The target was a superinfection exclusion protein, with this sequence: MKLRVWHIPQVPMKPFIVEVGSVEEGVRMMDALADYDAFQYDNNIKPDYCNANGLQMFDESLTDQDLEDMELDDRWIDWYSECQCYDDPREYLESLKEETTAA

Its site combined a hydrophobic patch, an acidic stretch and a loop lysine. The starting binder was an antibody Fv: VH: QVQLVQSGAEVKKPGSSVKVSCKASGYGLRQSIIHWVRQAPGQGLEWMGEILYMNDRTDYNQRFKGRVTITADESTSTAYMELSSLRSEDTAVYYCARSNILRGGRISIWGQGTLVTVSS VL: DIVMTQTPLSLSVTPGQPASISCRSSQSLLTFFGDDLFHWYLQKPGQSPQLLIYEASNQKSGVPDRFSGSGSGTDFTLKISRVEAEDVGVYYCMQSLQRPYTFGQGTKLEIK

Folding the sequences together gives this model.
Amino acid sequence: MKLRVWHIPQVPMKPFIVEVGSVEEGVRMMDALADYDAFQYDNNIKPDYCNANGLQMFDESLTDQDLEDMELDDRWIDWYSECQCYDDPREYLESLKEETTAA
Amino acid sequence: QVQLVQSGAEVKKPGSSVKVSCKASGYGLRQSIIHWVRQAPGQGLEWMGEILYMNDRTDYNQRFKGRVTITADESTSTAYMELSSLRSEDTAVYYCARSNILRGGRISIWGQGTLVTVSS
Amino acid sequence: DIVMTQTPLSLSVTPGQPASISCRSSQSLLTFFGDDLFHWYLQKPGQSPQLLIYEASNQKSGVPDRFSGSGSGTDFTLKISRVEAEDVGVYYCMQSLQRPYTFGQGTKLEIK
Repeated sequence: MKLRVWHIPQVPMKPFIVEVGSVEEGVRMMDALADYDAFQYDNNIKPDYCNANGLQMFDESLTDQDLEDMELDDRWIDWYSECQCYDDPREYLESLKEETTAA
Repeated sequence: QVQLVQSGAEVKKPGSSVKVSCKASGYGLRQSIIHWVRQAPGQGLEWMGEILYMNDRTDYNQRFKGRVTITADESTSTAYMELSSLRSEDTAVYYCARSNILRGGRISIWGQGTLVTVSS
Repeated sequence: DIVMTQTPLSLSVTPGQPASISCRSSQSLLTFFGDDLFHWYLQKPGQSPQLLIYEASNQKSGVPDRFSGSGSGTDFTLKISRVEAEDVGVYYCMQSLQRPYTFGQGTKLEIK
């Protein structure tokens, strides 16, 4: 499963894209990019910021009609867990920690 | 299919408030900006403001300063626009419309519009 | 606020003939990345606006090929190569570069 992070430091603008190897790496990257915006603001490097980010996965099975129906320009969609139980990567990672600690 | 469905027409008295709903269905709600645009009878289009669904950030046209409030409820996939202190010149069709922050600023999907009539 | 000025404001066209609508912005809409944040909409009688052309020249899926957009910076043009009865309505240009987002005054297209 190919994964990537998108990050917009000041909405709206073209997103900054980073491919990642795991959900955990994706969350760490998203947090680091957001923290860096705050760091730059706090140190007077930039006058303001309004960021947003998210984790995406690549779905080769989407057809051109699917892209039109979903209002997409490419086959990168919002990440969700394999069981489709989670659509928030952070909640997913927390669920794995709960399983580990219960053992 | 991405779609926006708005609440029905309303008749209001001057000085009151109106709250119009906009229910979204389809893919990508989190990355959606829901815009509100109005059109007075026989007139052009006027952007009122927007809300970014994923963080509830709002931006408003200063022409409506203090009178417009835009909110969103993720659990119901519904955005709301409330306009207070209504005047007769607020009689218009109110549209919600959607753009996706990952696709630039183009507004690609529009609701059916909600007629709000302000009269004594 | 960015002012969007359309010309003409009204247009009467014989079916099958071309039509052209111009829009000028009070400042450049061209981004550092090379995109013009400029769009064309059509509002048919009794309907909501619909997107025709985004980012100056890109045709939205499902829009007939007879519609084309051109221009960059401050001057933009919408062309209809052969006007059909279904093209009747009001055409609006719009900028999405700077809040508040603003529309042109509209151009009403009618059939002679």

Every structure and binding outcome described here was predicted by computation, not measured. H: and L: mark the antibody's heavy and light chains, each numbered sequentially, and target residues have no prefix.

Initially, heavy-chain loops covered hydrophobic W6, I8 and V11, both chains met the acidic stretch from E68 to D78, and CDR-L1 reached K14. Each variant was built on and compared with the incumbent, the best design so far.

H:N55→L + H:R103→Q + L:F33→Q was computed to be favorable and became the incumbent. In CDR-L1, L:Q33 kept the phenylalanine's contact with K14, reached M13 and hydrogen-bonded to the K14 backbone. In CDR-H3, H:Q103 gave up salt bridges to E71 and D73 but retained a bond to the E71 backbone. H:L55 only grazed the target. The new light-chain bond may have helped, though its effect was not isolated.

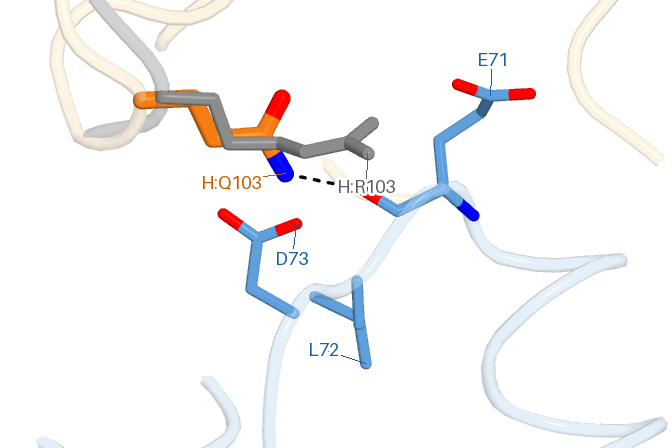
H:R103→Q near E71 and D73, with the old side chain gray, the new one orange and target residues blue. Here and below, any dashes link polar atoms that lie close in one sampled model; some don't hold up in repeat predictions, and the text doesn't count them.

H:L29→F + H:Q31→R + H:G104→P gave a predicted loss. In CDR-H1, H:R31 turned a hydrogen bond to D78 into a salt bridge, while H:29 stayed off the target. H:P104 reached P12, but neighboring H:Q103 lost its bond to E71, a possible cost.

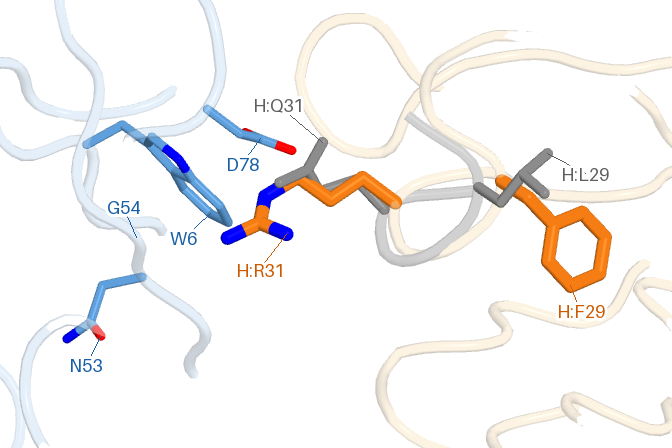
H:Q31→R and H:L29→F, with W6 and D78.

H:R57→S + H:I101→L + H:L102→F was computed to be unfavorable. The new CDR-H3 residues added V11 and P15 to their hydrophobic contacts, but the short serine in CDR-H2 lost C50. Contacts from H:Q31 to W6 and L:Q33 to K14 also loosened, perhaps outweighing the additions.

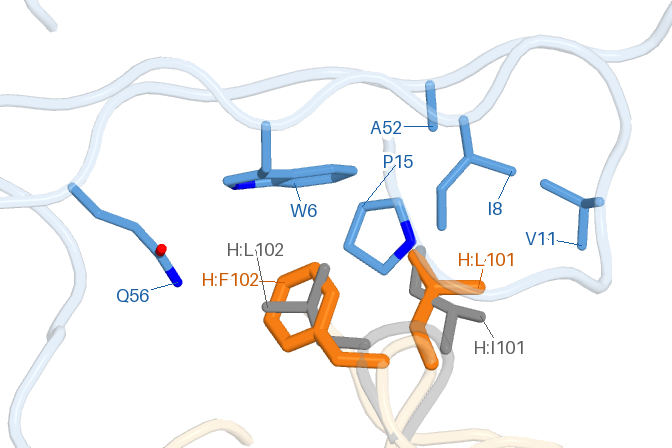
H:I101→L and H:L102→F, with W6, I8, V11 and P15.

H:I101→Y + H:I109→N + L:D35→W brought a predicted loss. The tyrosine extended from W6 and I8 to V11 and A52, and H:N109 exchanged packing against E71 for a hydrogen bond. Tryptophan, however, lay against K14 without the aspartate's salt bridge, and H:Q31 lost its bond to D78. Extra bulk apparently did not compensate.

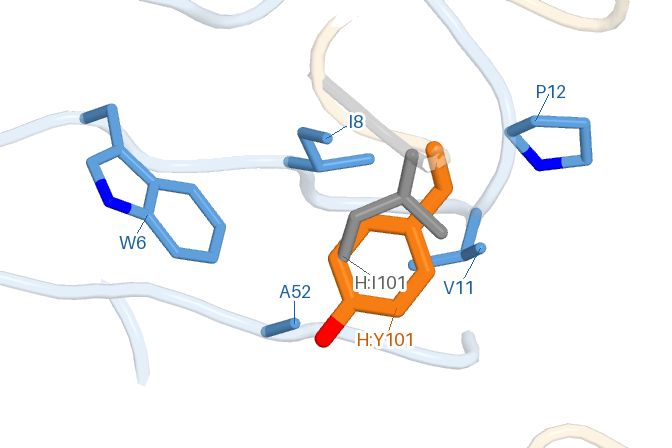
H:I101→Y, with W6, I8, V11 and A52.

H:I101→H + H:R106→N + L:F32→L was computed to be strongly unfavorable. No reliable binding arrangement emerged, so only the old contacts offered clues. Placing a polar histidine by W6 and I8 and removing the charge paired with D73 were both plausible causes.

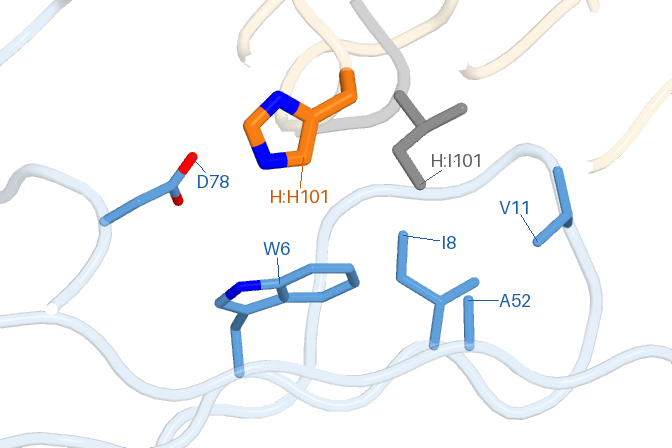
H:I101→H, with W6, I8 and V11.

For H:Q31→R + H:Q103→R + L:K60→H, the prediction was a loss. The arginines formed salt bridges to D78, E71 and D73, but L:60 in CDR-L2 lost its own to E71, and H:V2 lost its backbone bond with D69. More positive charge facing the acidic stretch was not sufficient.

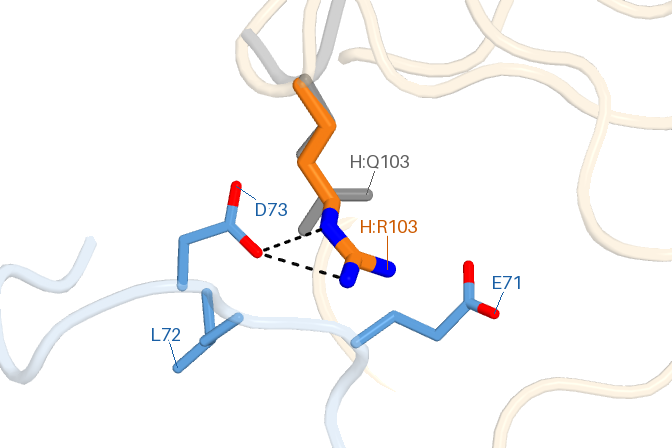
H:Q103→R, with E71, L72 and D73.

H:L55→T + H:I109→V + L:D35→G was computed to be unfavorable. H:55 remained peripheral, and valine still rested against E71. Glycine abandoned both the packing and the salt bridge with K14, making it the likeliest cause.

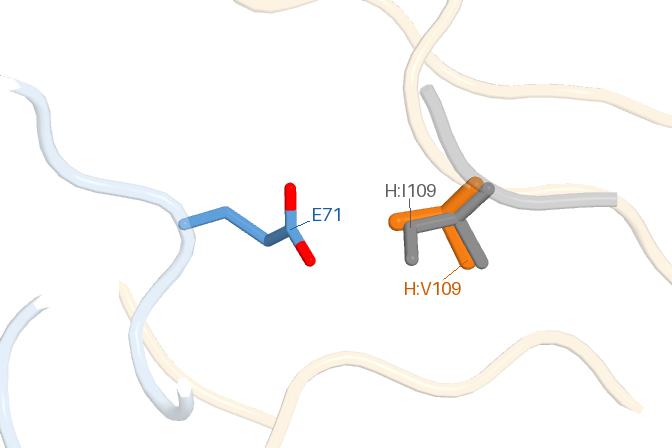
H:I109→V beside E71.

H:Y27→F + L:D35→G + L:S61→G produced a predicted loss. In CDR-H1, the tyrosine had lain against M70, L72 and I77 while bonding to the D78 backbone. Phenylalanine held none of these contacts, suggesting that the hydroxyl positioned the ring. The glycines also gave up K14 and most contact with E68.

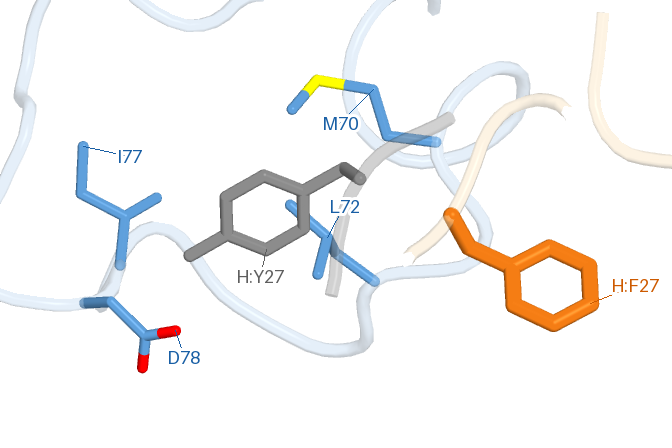
H:Y27→F, with M70, L72, I77 and D78.

H:L52→I + H:I101→L + H:G104→P produced a predicted gain and was carried forward. H:L101 kept W6 and I8 and added V11, which H:L55 now also met as H:I52 drew back. Proline lay against M13 and K14, where glycine had made no stable contact. Fuller hydrophobic coverage and a stiffer CDR-H3 may have helped, although both CDR-H3 mutations had appeared in unfavorable combinations.

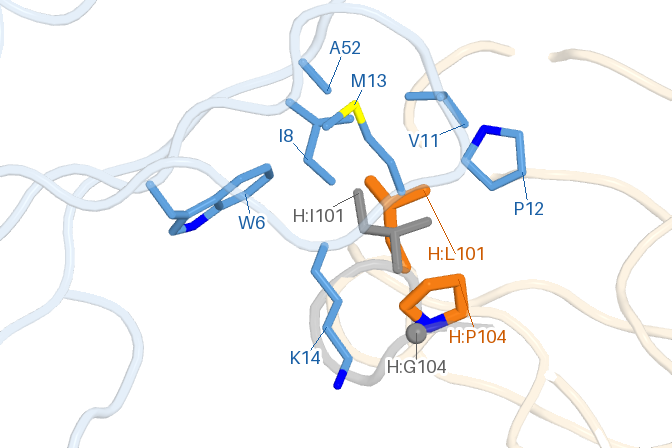
H:I101→L and H:G104→P, with W6, I8, V11, M13 and K14.

H:Q31→R + H:T58→A + H:Q103→R was computed to be unfavorable against the new incumbent. The arginines replaced hydrogen bonds to D78 and D73 with salt bridges, and H:58 stayed out of contact. Meanwhile K14 lost its salt bridge with L:E55 and its packing with L:D35, which may have offset the new pairs.

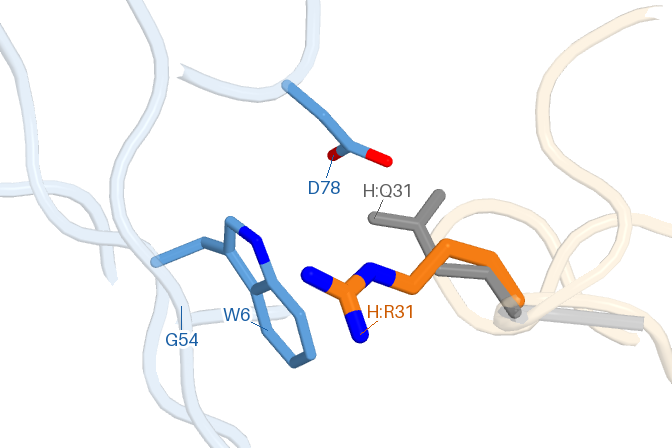
H:Q31→R, with W6 and D78.

H:L101→Y + H:R106→N + L:K60→I led to a large predicted loss, and the complex could not be modelled reliably. The mutations removed charges paired with D73 and E71 and put a bulky ring where leucine had met the hydrophobic patch. Any of these could have contributed.

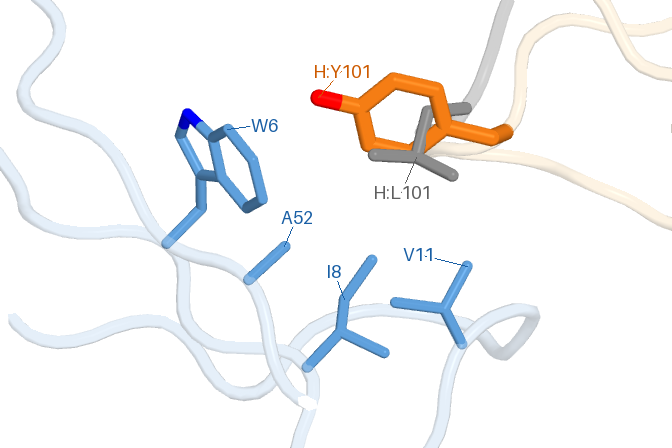
H:L101→Y, with W6, I8, V11 and A52.

H:R106→K + H:I109→N + L:D35→N was computed to be strongly unfavorable. Lysine preserved the salt bridge to D73, and H:N109 gained a hydrogen bond to E71 as H:S108 lost one. K14 lost its salt bridges to both L:35 and L:E55, suggesting that a neutral amide could not stand in for aspartate despite its similar shape.

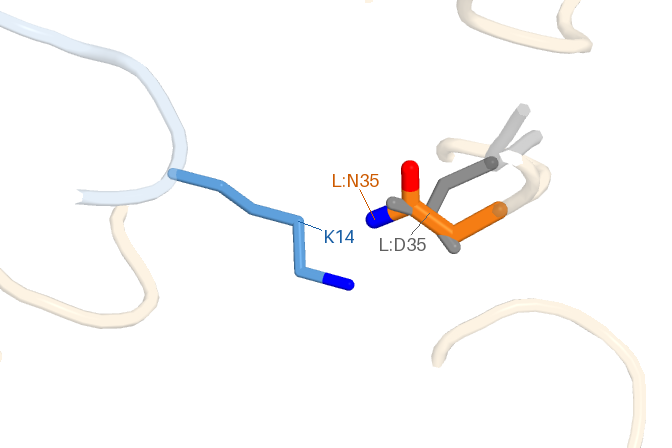
L:D35→N beside K14.

With H:I52→V + H:L55→T + L:R99→L came a large predicted loss. Faint contacts from H:52 to V11 and L:99 to P12 vanished, while threonine kept V11 and added C50. These small shifts hardly explained the outcome. Indirect losses, of the H:Q103 bond to D73 and the L:Q33 hold on K14, may have mattered more.

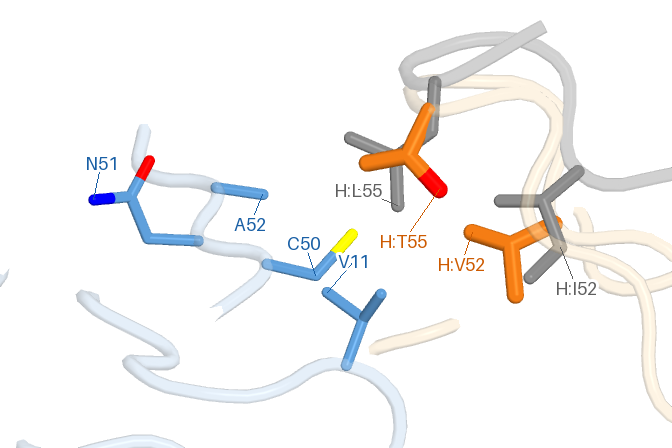
H:L55→T and H:I52→V, with V11 and C50.

H:L102→D + L:Y54→E + L:S61→M was computed to be strongly unfavorable. Aspartate kept P15 but left W6, as did H:M54, and H:L101 lost I8 and V11. A carboxylate is costly to bury and probably disrupted this hydrophobic cluster. L:54 lost a faint contact with D73, while L:61 still met E68.

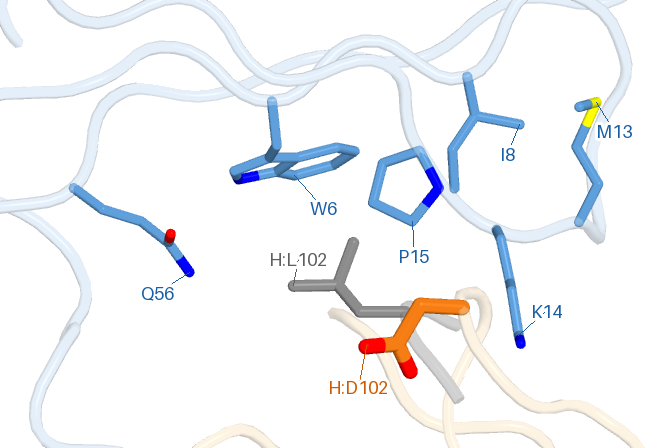
H:L102→D, with W6, I8 and P15.

H:Q31→R + H:S99→E + L:N58→K was computed to be favorable and became the incumbent. Where glutamine had only hydrogen-bonded to D78, arginine formed a salt bridge and lay against W6, suiting its long chain and charged tip. H:E99 made no stable target contact, and L:K58 sat near the like-charged K14. Since H:Q31→R had also appeared in unfavorable variants, the contacts did not fully explain the gain.

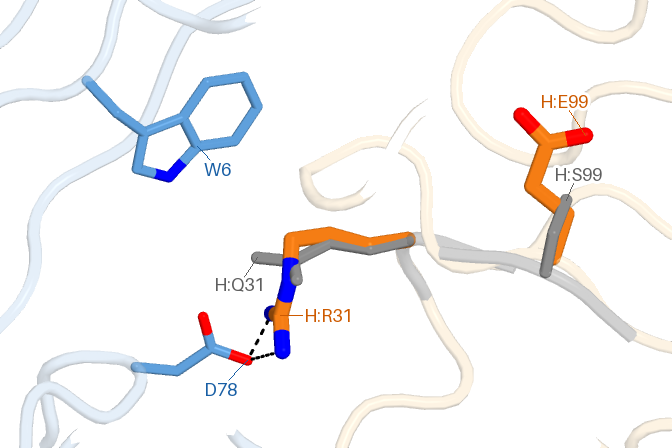
H:Q31→R and H:S99→E, with W6 and D78.

H:R31→V + H:R57→W + H:P104→Y gave a predicted loss. Valine kept W6 but could not pair with D78, and tryptophan lost C50. Tyrosine added P12 to the proline's contacts, but the salt bridge from L:E55 to K14 disappeared. The lost charge pairs probably outweighed the extra packing.

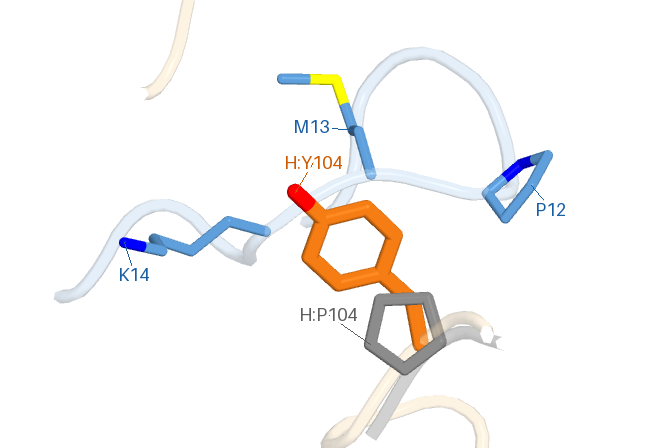
H:P104→Y, with P12, M13 and K14.

For H:Y27→N + H:R106→K + H:S108→H, the predicted loss was large. Asparagine lost all the tyrosine's contacts with M70, L72, I77 and D78, and histidine touched E71 without the serine's hydrogen bond. Lysine still paired with D73, but bonds to the D69 and E71 backbones disappeared, suggesting that the whole stretch was held more loosely.

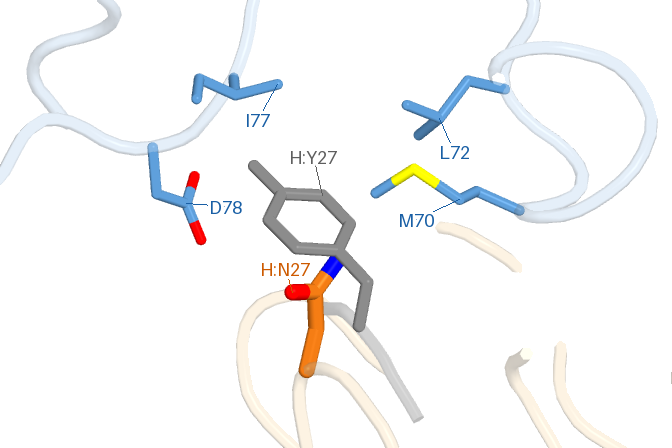
H:Y27→N, with M70, L72, I77 and D78.

L:Q59→R + L:K60→Y + L:Y101→L was computed to be about neutral, so the incumbent stayed. L:Y60 replaced the salt bridge to E71 with a hydrogen bond and packing, apparently an even trade. The other two positions made no stable target contact before or after.

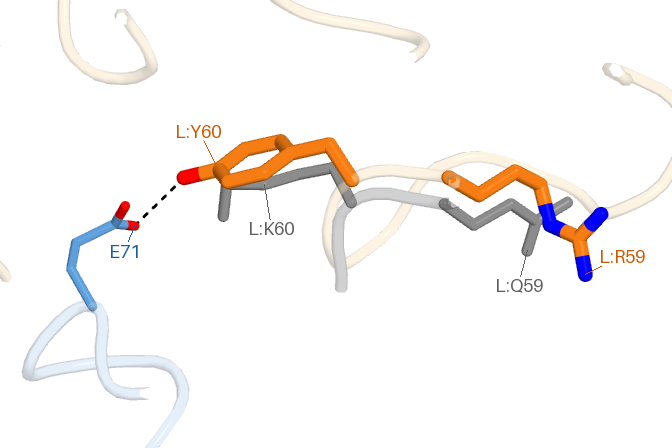
L:K60→Y and L:Q59→R, with E71.

The best design carried H:Q31→R + H:L52→I + H:N55→L + H:S99→E + H:I101→L + H:R103→Q + H:G104→P + L:F33→Q + L:N58→K. It showed a large predicted gain over the start, with a confidently modelled interface. Its sequence was: VH: QVQLVQSGAEVKKPGSSVKVSCKASGYGLRRSIIHWVRQAPGQGLEWMGEIIYMLDRTDYNQRFKGRVTITADESTSTAYMELSSLRSEDTAVYYCARENLLQPGRISIWGQGTLVTVSS VL: DIVMTQTPLSLSVTPGQPASISCRSSQSLLTFQGDDLFHWYLQKPGQSPQLLIYEASKQKSGVPDRFSGSGSGTDFTLKISRVEAEDVGVYYCMQSLQRPYTFGQGTKLEIK

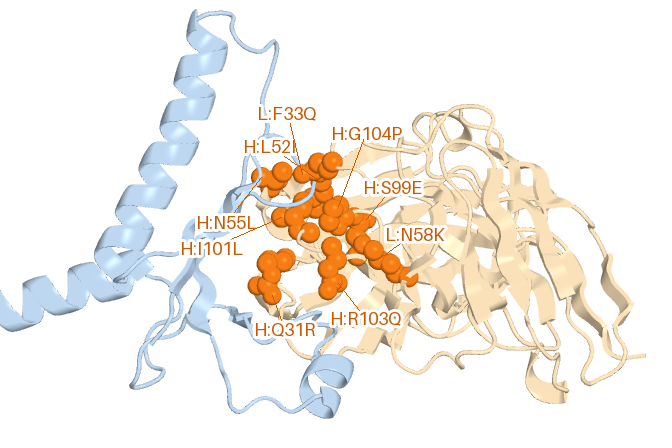
The final complex, with the target pale blue, the binder pale orange and side chains that differ from the start as orange spheres.

Although no mutation was tested alone, the predictions favored nonpolar coverage of W6, I8, V11 and P15, supplied by H:L101, H:L102, H:M54 and H:L55, with H:P104 against M13 and K14. Around K14 they favored acidic L:D35 and L:E55, plus a hydrogen bond from L:Q33 to its backbone. Along the acidic stretch they favored the ring and hydroxyl of H:Y27, arginines at H:31 and H:106 for D78 and D73, and polar partners for E71 at H:103, H:108 and L:60.

The predictions disfavored combinations that removed the charge at L:35, replaced H:Y27 or H:R106 even conservatively, restored arginine at H:103, or put histidine or tyrosine at H:101 or aspartate at H:102. New contacts tended not to pay when established ones at K14 or along the acidic stretch were lost.